User: What chemical problem does this site on the Snodgrassella winged helix-turn-helix domain-containing protein pose for an antibody Fv?

Target: MPGTSYATQRSFILQRLREHPHSTLELRALGICSPAPRINELRNQGYVIETTRRHEYDSAGVVHSIAVYTLLTNTHKQND

Starting design: VH: QVQLQQSGAELVKPGASVKLSCKASGYNFIYYYMYWVKQRPGQGLEWIGEIYAGNGITNFNEKFKSKATLTVDKSSSTAYMQLSSLTSEDSAVYYCTRYGVPQYWGQGTLVTVSA VL: DIQMTQSPASLSVSVGETVTITCRASENVDNVLAWYQQKQGKSPQLLVYAASRLADGVPSRFSGSGSGTQYSLKINSLQSEDFGSYYCQHSWFPPITFGGGTKLEIK

Folding the sequences together gives this model.
């Protein structure tokens, strides 16, 4: 997504994560070149996003530990 | 509410096979791993393997790779584990658990292998 | 394979005491480390994930810490309902492994 602002990317990621969990590779395929920094920005804004791992093999038979992001319900309205 | 309902206790003979089920409800089954865990009486937890419900890709503890087969049925949101060539060492409680946050566990299935 | 060495194997303690259980990984597990509680006859339950984050509904007297290969679970001011078995587990790379467990008994 060339020329897309970080704010636009964060909104898109939130839209996707409200539907279901997404791996970093899935977000890249959807046009988010650097998912991890955008996820960190969302966390700093108060969203509760958990990272888990998916274990997948590439075509060479090598296993990878891939970040999967899950947005927990009620996270945006969390107050201290 | 999320639930993992496991099949009932099994009493089986050595050399037989058994197929255990874990029916999931209350969440979107295809976006999560199901782990399978063994616990012998009075002993700790052993990870058998995992299956990603969305694509059926599995990973196993090498100890169980020839013992256990993991499958899913997406239409019924049910995960299965088949244990083959049973011996007394396979007598244990077997749990399914949906990996994630939150994490959910089935109630366990007791398998007893007796001559 | 990443092996988890958990200590102690058992503890006998009184209500109100503070307990620390440790878990050493044979390789870096990058904080992809969970702690479970299992009461006798029951399924395990998640206490801590990502090394230090409490699962929903877990009392604040539980805390997780550590990084790399060294991790700890601390229980402050032990309550009667805290007795049972505790396990660490990594999910960094397969095979996923548990520590050997710690049985926490009333003194």
């Amino acid at each position: 997504m060339p020329g897309t602002s970080y704010a636009t990317q964060r909104s898109f990621i939130l839209q996707r994560l409200r539907e279901h969990p997404h791996s970093t590779l899935e977000l890249r395929a959807l046009g988010i070149c650097s998912p991890a920094p955008r996820i960190n920005e969302l966390r700093n804004q108060g969203y509760v996003i958990e990272t888990t791992r998916r274990h997948e093999y590439d075509s060479a038979g090598v296993v990878h530990s891939i970040a999967v992001y899950t947005l927990l319900t009620n996270t945006h309205k969390q107050n201290d | 509410q999320v639930q993992l309902q496991q099949s009932g206790a099994e009493l089986v003979k050595p050399g037989a096979s058994v197929k255990l089920s874990c029916k999931a409800s209350g969440y979107n089954f295809i976006y999560y791993y199901m782990y399978w865990v063994k616990q012998r009486p009075g002993q700790g937890l052993e990870w058998i393997g995992e299956i990603y419900a969305g694509n059926g890709i599995t990973n196993f503890n090498e100890k169980f790779k020839s013992k256990a087969t993991l499958t899913v049925d997406k239409s019924s949101s049910t995960a299965y584990m088949q244990l083959s060539s049973l011996t007394s060492e396979d007598s244990a409680v077997y749990y399914c658990t949906r990996y994630g946050v939150p994490q959910y566990w089935g109630q366990g299935t007791l398998v007893t292998v007796s001559a | 394979d990443i092996q988890m060495t958990q200590s102690p194997a058992s503890l006998s303690v009184s209500v109100g005491e503070t307990v620390t259980i440790t878990c050493r990984a044979s390789e870096n597990v990058d904080n992809v480390l969970a702690w479970y509680q299992q009461k006798q006859g029951k399924s395990p339950q998640l206490l801590v994930y990502a090394a230090s984050r409490l699962a929903d509904g877990v009392p604040s007297r539980f805390s997780g810490s550590g990084s790399g290969t060294q991790y700890s679970l601390k229980i402050n001011s032990l309550q009667s309902e805290d007795f049972g078995s505790y396990y660490c587990q990594h999910s960094w790379f397969p095979p996923i492994t548990f520590g050997g467990g710690t049985k926490l008994e009333i003194k």

Advisor: The site is mostly strand, mixing acidic and basic side chains with histidines and small hydrophobic patches. A binder must cover it while finding partners for the polar groups it buries. All structures and binding changes here are computed, not measured.

Numbering is sequential along each chain. Binder residues are marked VH or VL; all others are the target's.

User: What happens with VH Asn59 to Gln and VL Arg53 to Val?

Advisor: VH Asn59 hydrogen-bonds to and packs against target Tyr57. VL Arg53 forms a salt bridge with Glu50 but lies near the like-charged Arg43. The mutant is a far poorer predicted binder, with no reliable placement. Losing either polar contact could be responsible.

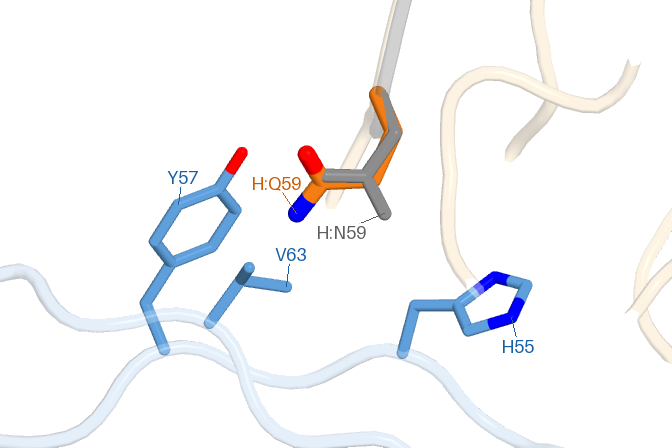
VH Asn59 to Gln overlaid on the earlier pose near His55, Tyr57 and Val63, with the old side chain gray, the new orange and target residues blue. These views use one predicted model apiece and draw its polar contacts as dashes; only those that persist from model to model count as bonds in the text.

User: And VH Tyr99 to Thr with VL Tyr49 to Arg?

Advisor: VH Tyr99 rests on Thr52 and hydrogen-bonds to the Arg53 backbone, while VL Tyr49 packs and hydrogen-bonds with Glu50. The pair is predicted to destabilize the complex greatly. Its position is uncertain, and the two effects cannot yet be separated.

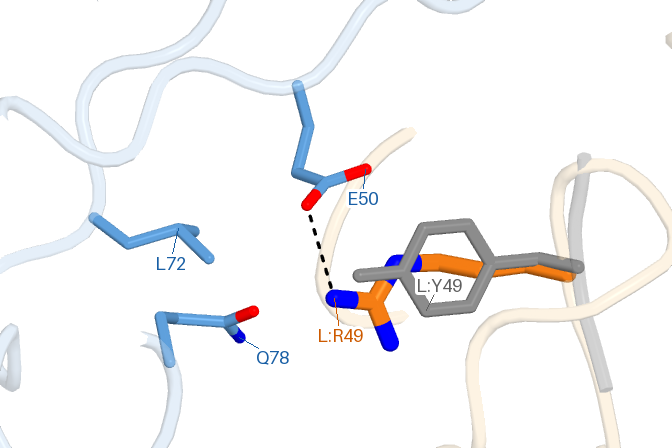
VL Tyr49 to Arg, with target Glu50, Leu72 and Gln78.

User: Suppose VL Tyr49 to Arg comes with VH Phe29 to Ile instead?

Advisor: VH Phe29 makes no consistent target contact, and VL Tyr49 meets Glu50. This mutant is a better predicted binder and becomes the working design. VL Arg49 forms a salt bridge with Glu50, VL Arg53 no longer sits near Arg43, and VH Ile29 stays off the target. Charge pairing plausibly helps, though neither change is isolated. Suspicion for the previous loss shifts to VH Thr99.

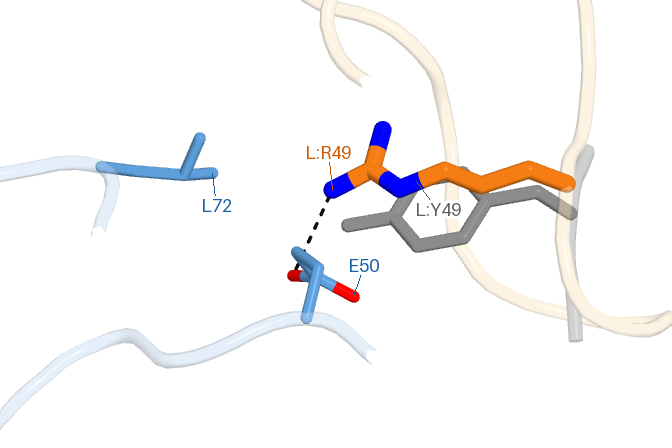
VL Tyr49 to Arg, with target Glu50 and Leu72.

User: What about VH Tyr99 to Thr with VL Trp92 to Leu?

Advisor: VH Tyr99 covers Thr52. VL Trp92 lies against Arg53 and Ser65, making backbone hydrogen bonds with His55 and Ser65. The result is a much poorer predicted binder without a dependable pose. Threonine may be too short to replace the VH Tyr99 ring.

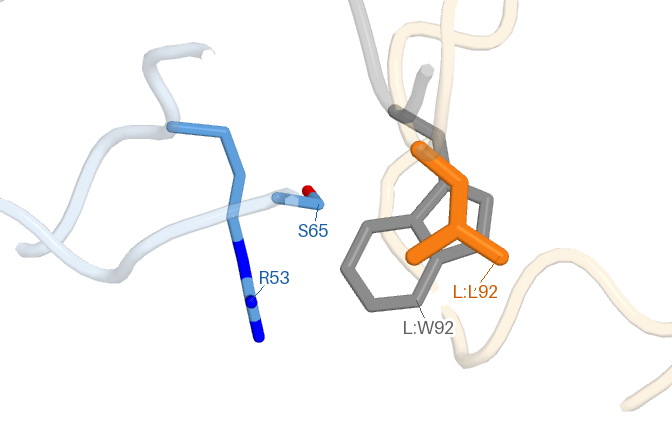
VL Trp92 to Leu, with target Arg53 and Ser65.

User: And VL Pro94 to Gln alone?

Advisor: The proline nestles against His55 and Val63. Replacing it is predicted to destabilize the complex severely, leaving the docking uncertain. Its ring probably supplies both a compact contact and a constraint on loop shape.

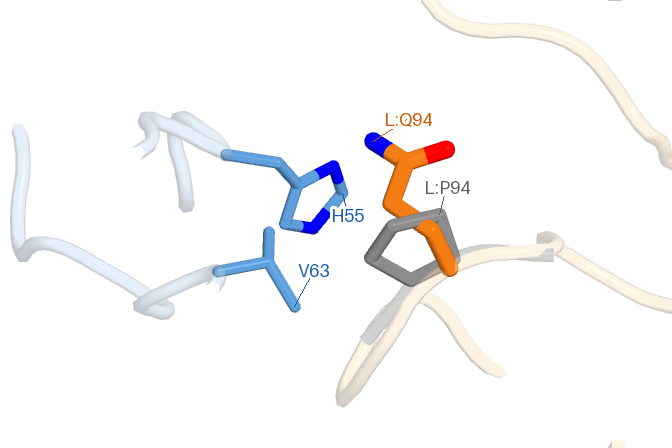
VL Pro94 to Gln overlaid on the earlier pose, with target His55 and Val63.

User: How does VH Tyr33 to Leu fare?

Advisor: The tyrosine packs on Arg54 and hydrogen-bonds to the His55 backbone. Predicted binding is about the same, so the working design stays. Leucine still meets Arg54, and VH Asn55 and VH Ile57 engage Glu56. However, hydrogen bonds from VH Glu50 and VL Ser91 to His55, and from VH Tyr52 to Arg54, disappear. Gains and losses seem to cancel.

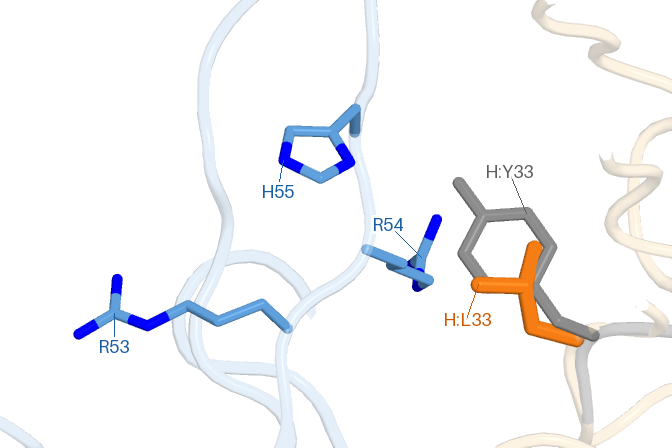
VH Tyr33 to Leu, with target Arg53, Arg54 and His55.

User: What about VH Asn55 to Lys with VL Pro94 to Leu?

Advisor: VH Asn55 only grazes Glu56, while VL Pro94 contacts His55 and Val63. This is a far poorer predicted binder, with no trustworthy pose. The lysine may contribute, but the loss fits a need for proline that hydrophobicity alone cannot meet.

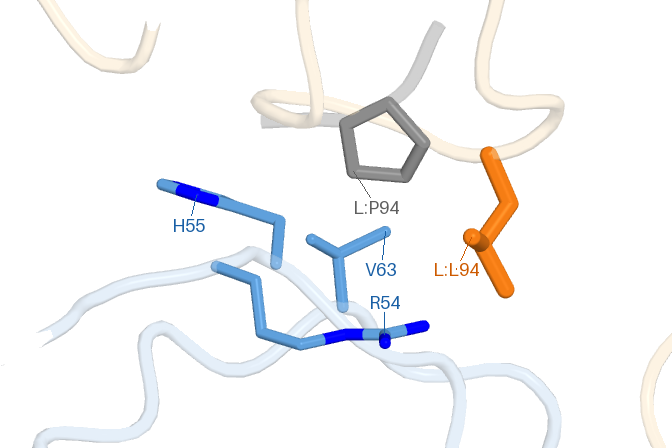
VL Pro94 to Leu, with target Arg54, His55 and Val63.

User: And VL Ser91 to Gln with VL Phe93 to Trp?

Advisor: VL Ser91 makes a backbone hydrogen bond with His55, and VL Phe93 lies across Val63, His64 and Ser65. Together the changes are predicted to destabilize the complex sharply. No clear pose emerges; either larger side chain might crowd this loop.

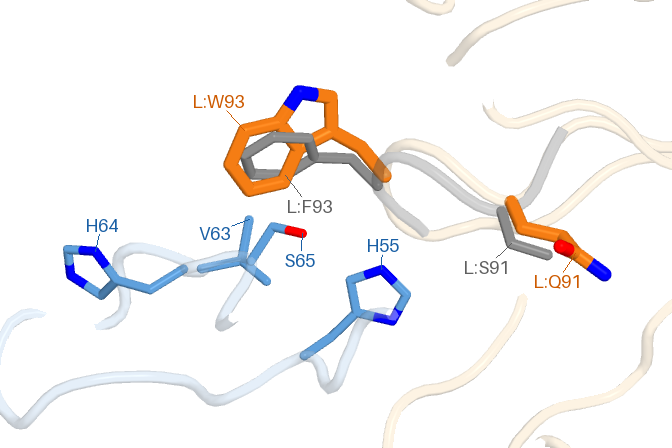
VL Phe93 to Trp and VL Ser91 to Gln, with target His55, Val63, His64 and Ser65.

User: What of VH Tyr31 to Trp with VL Ser91 to Ile?

Advisor: VH Tyr31 leans on His20, and VL Ser91 has its backbone bond to His55. The mutant is a much poorer predicted binder and cannot be placed reliably. Bulk at VL position 91 is a recurring suspect, although never tested alone.

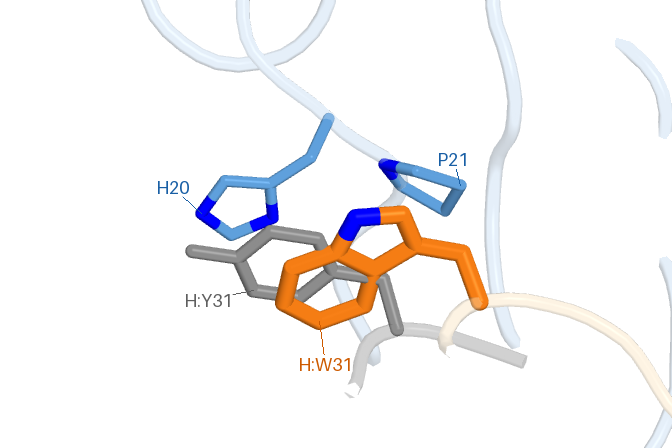
VH Tyr31 to Trp, with target His20 and Pro21.

User: How about VL Leu54 to Trp with VL Trp92 to Leu?

Advisor: VL Leu54 has no lasting target contact, while VL Trp92 packs on Arg53 and Ser65. The pair is predicted to stabilize the complex, and both changes enter the working design. VL Leu92 loses that packing but keeps the backbone bonds, and VL Trp54 stays off the target. VL Asp30 gains a salt bridge to Arg53, and VH Val101 reaches Thr70.

Removing the large ring may let the charges meet, though credit cannot be divided. Both partners of VH Thr99 have now appeared in improved designs, implicating the threonine.

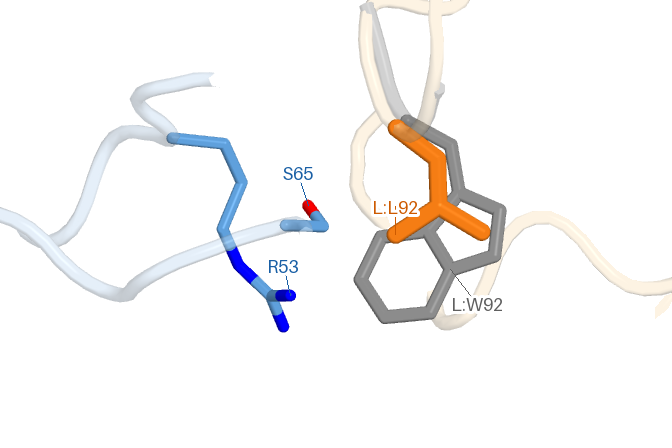
VL Trp92 to Leu, with target Arg53 and Ser65.

User: And VH Tyr33 to Thr?

Advisor: The tyrosine still contacts Arg54 and the His55 backbone. This single change gives a better predicted binder and is carried forward. Threonine just brushes Arg54, and VH Tyr52 loses its hydrogen bond there. But VH Asn55 and VH Ile57 engage Glu56, and VH Asn59 bonds to the His55 backbone. A smaller residue seems to let the neighboring loop settle in, here without the other His55 losses seen with leucine in the earlier design.

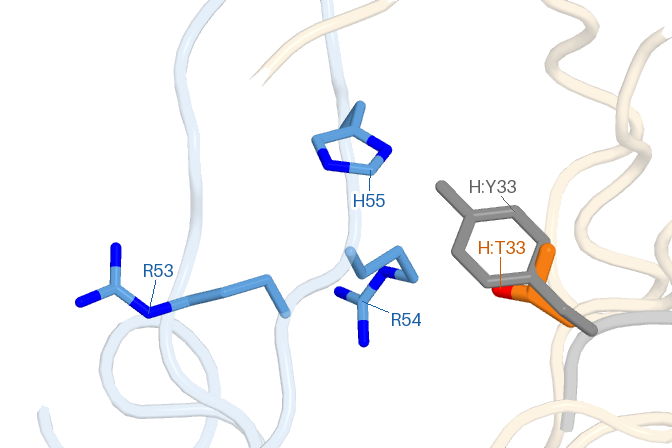
VH Tyr33 to Thr, with target Arg53, Arg54 and His55.

User: What about VH Asn59 to Met with VL Phe93 to His?

Advisor: VH Asn59 hydrogen-bonds to Tyr57 and the His55 backbone; VL Phe93 covers Val63 through Ser65. The mutant is a poorer predicted binder. Methionine packs broadly without those bonds, and histidine only skims His55. VH Glu50 gains a bond to the His55 backbone, but VL Ser91 loses its bond, and VL Asp30 and VL Val32 release Arg53. The extra packing apparently cannot compensate.

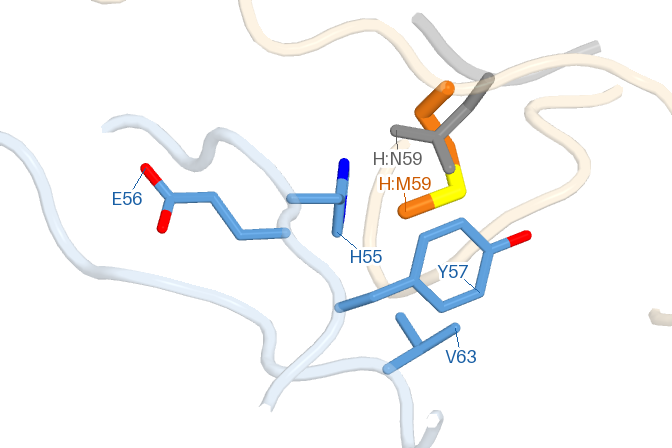
VH Asn59 to Met, with target His55, Glu56, Tyr57 and Val63.

User: And VH Tyr52 to Asp?

Advisor: The ring lies against Arg54. The change is predicted to destabilize the complex. Aspartate forms a salt bridge with Arg54 but also approaches Glu56, which loses its hydrogen bond to VH Asn55. Repulsion and lost packing probably outweigh the new charge pair.

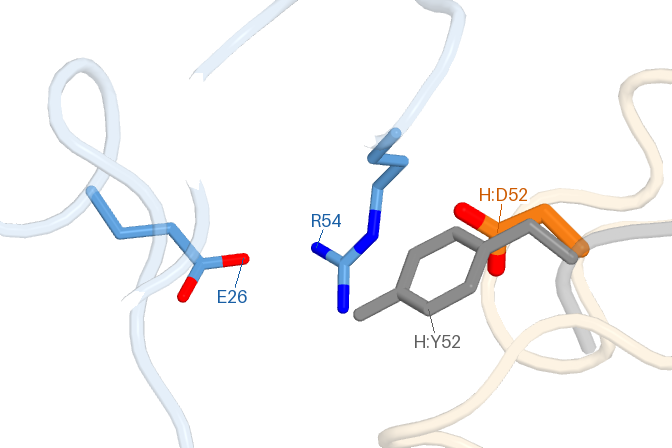
VH Tyr52 to Asp, with target Glu26 and Arg54.

User: What happens with VH Tyr35 to Ser and VH Val101 to Ala?

Advisor: VH Tyr35 lightly touches His55, and VH Val101 packs on Glu50, Thr70 and Leu72. A poorer predicted binder results. Serine makes no steady contact and alanine retains only Glu50. VH Tyr99 gains packing on Arg53, but the VL Asp30 salt bridge and packing at Tyr57 are lost. Either truncation may loosen the fit.

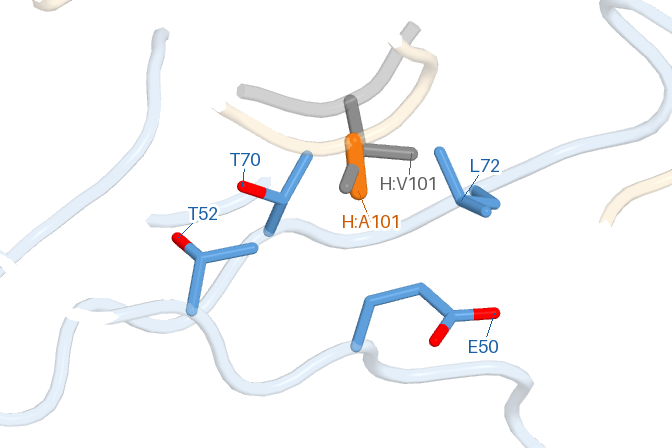
VH Val101 to Ala, with target Glu50, Thr52, Thr70 and Leu72.

User: And VL Arg49 to Gln with VL Ser91 to Ala?

Advisor: VL Arg49 pairs with Glu50, and VL Ser91 bonds to His55 through backbone. Predicted binding is essentially unchanged, and the working design stands. Alanine preserves the bond, while glutamine merely grazes Thr52. The VL Arg49 salt bridge thus looks dispensable here, perhaps because VL Arg53 still pairs with Glu50.

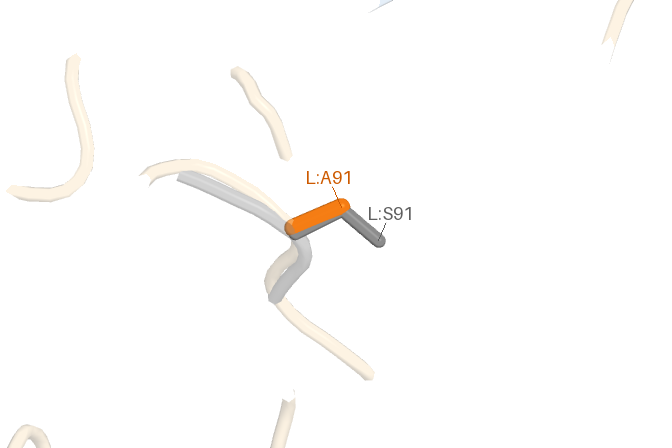
VL Ser91 to Ala, with no target residue close enough to draw.

User: What about VH Asn59 to Trp with VL Asp30 to Tyr?

Advisor: VH Asn59 bonds to His55 and Tyr57, and VL Asp30 pairs with Arg53. These changes are predicted to destabilize the complex greatly. The tryptophan keeps the His55 bond and packs on Val63, but loses the Tyr57 bond, while the tyrosine leaves Arg53. VL Phe93 and VL Pro94 lose Val63, although VL Trp54 reaches Gln78 and Asn79. Crowding and the missing salt bridge may both matter.

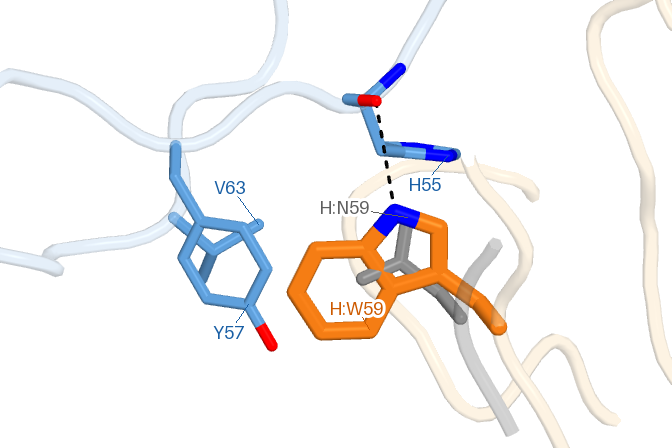
VH Asn59 to Trp, with target His55, Tyr57 and Val63.

User: Which design comes out best, and what does this target want?

Advisor: The best carries VH Phe29 to Ile, VH Tyr33 to Thr, VL Tyr49 to Arg, VL Leu54 to Trp and VL Trp92 to Leu. It is a far better predicted binder than the start, with a confidently modelled interface.

Final design: VH: QVQLQQSGAELVKPGASVKLSCKASGYNIIYYTMYWVKQRPGQGLEWIGEIYAGNGITNFNEKFKSKATLTVDKSSSTAYMQLSSLTSEDSAVYYCTRYGVPQYWGQGTLVTVSA VL: DIQMTQSPASLSVSVGETVTITCRASENVDNVLAWYQQKQGKSPQLLVRAASRWADGVPSRFSGSGSGTQYSLKINSLQSEDFGSYYCQHSLFPPITFGGGTKLEIK

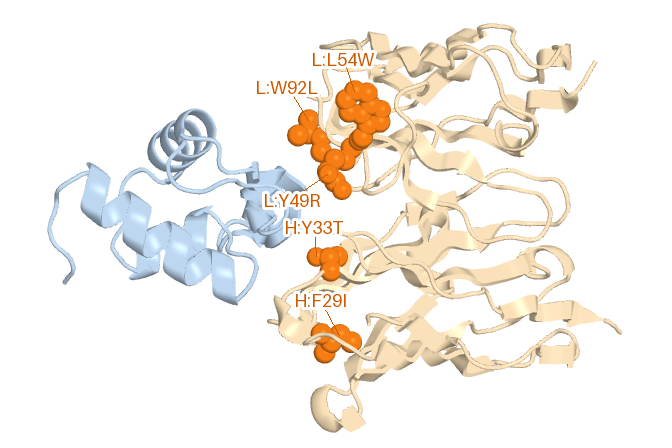
The final complex, with the target pale blue, the binder pale orange and changed side chains as orange spheres.

The predictions favor VL Pro94 against His55 and Val63, a neutral ring at VH Tyr52 against Arg54, and small VH Thr33. Evidence from paired changes also favors VH Tyr99 over Thr52, VL Phe93 across Val63 to Ser65, hydrophobic VH Val101 by Thr70 and Leu72, and polar VH Asn59 at His55 and Tyr57. VL position 91 appears to need a small side chain, while leucine suffices for the backbone bonds at VL position 92.

Opposite charges suit Glu50 and Arg53, supplied by VL Arg53, optionally VL Arg49, and VL Asp30. The predictions discourage acid near Glu56, replacing VL Pro94, shortening VH Tyr99 and adding bulk around His55.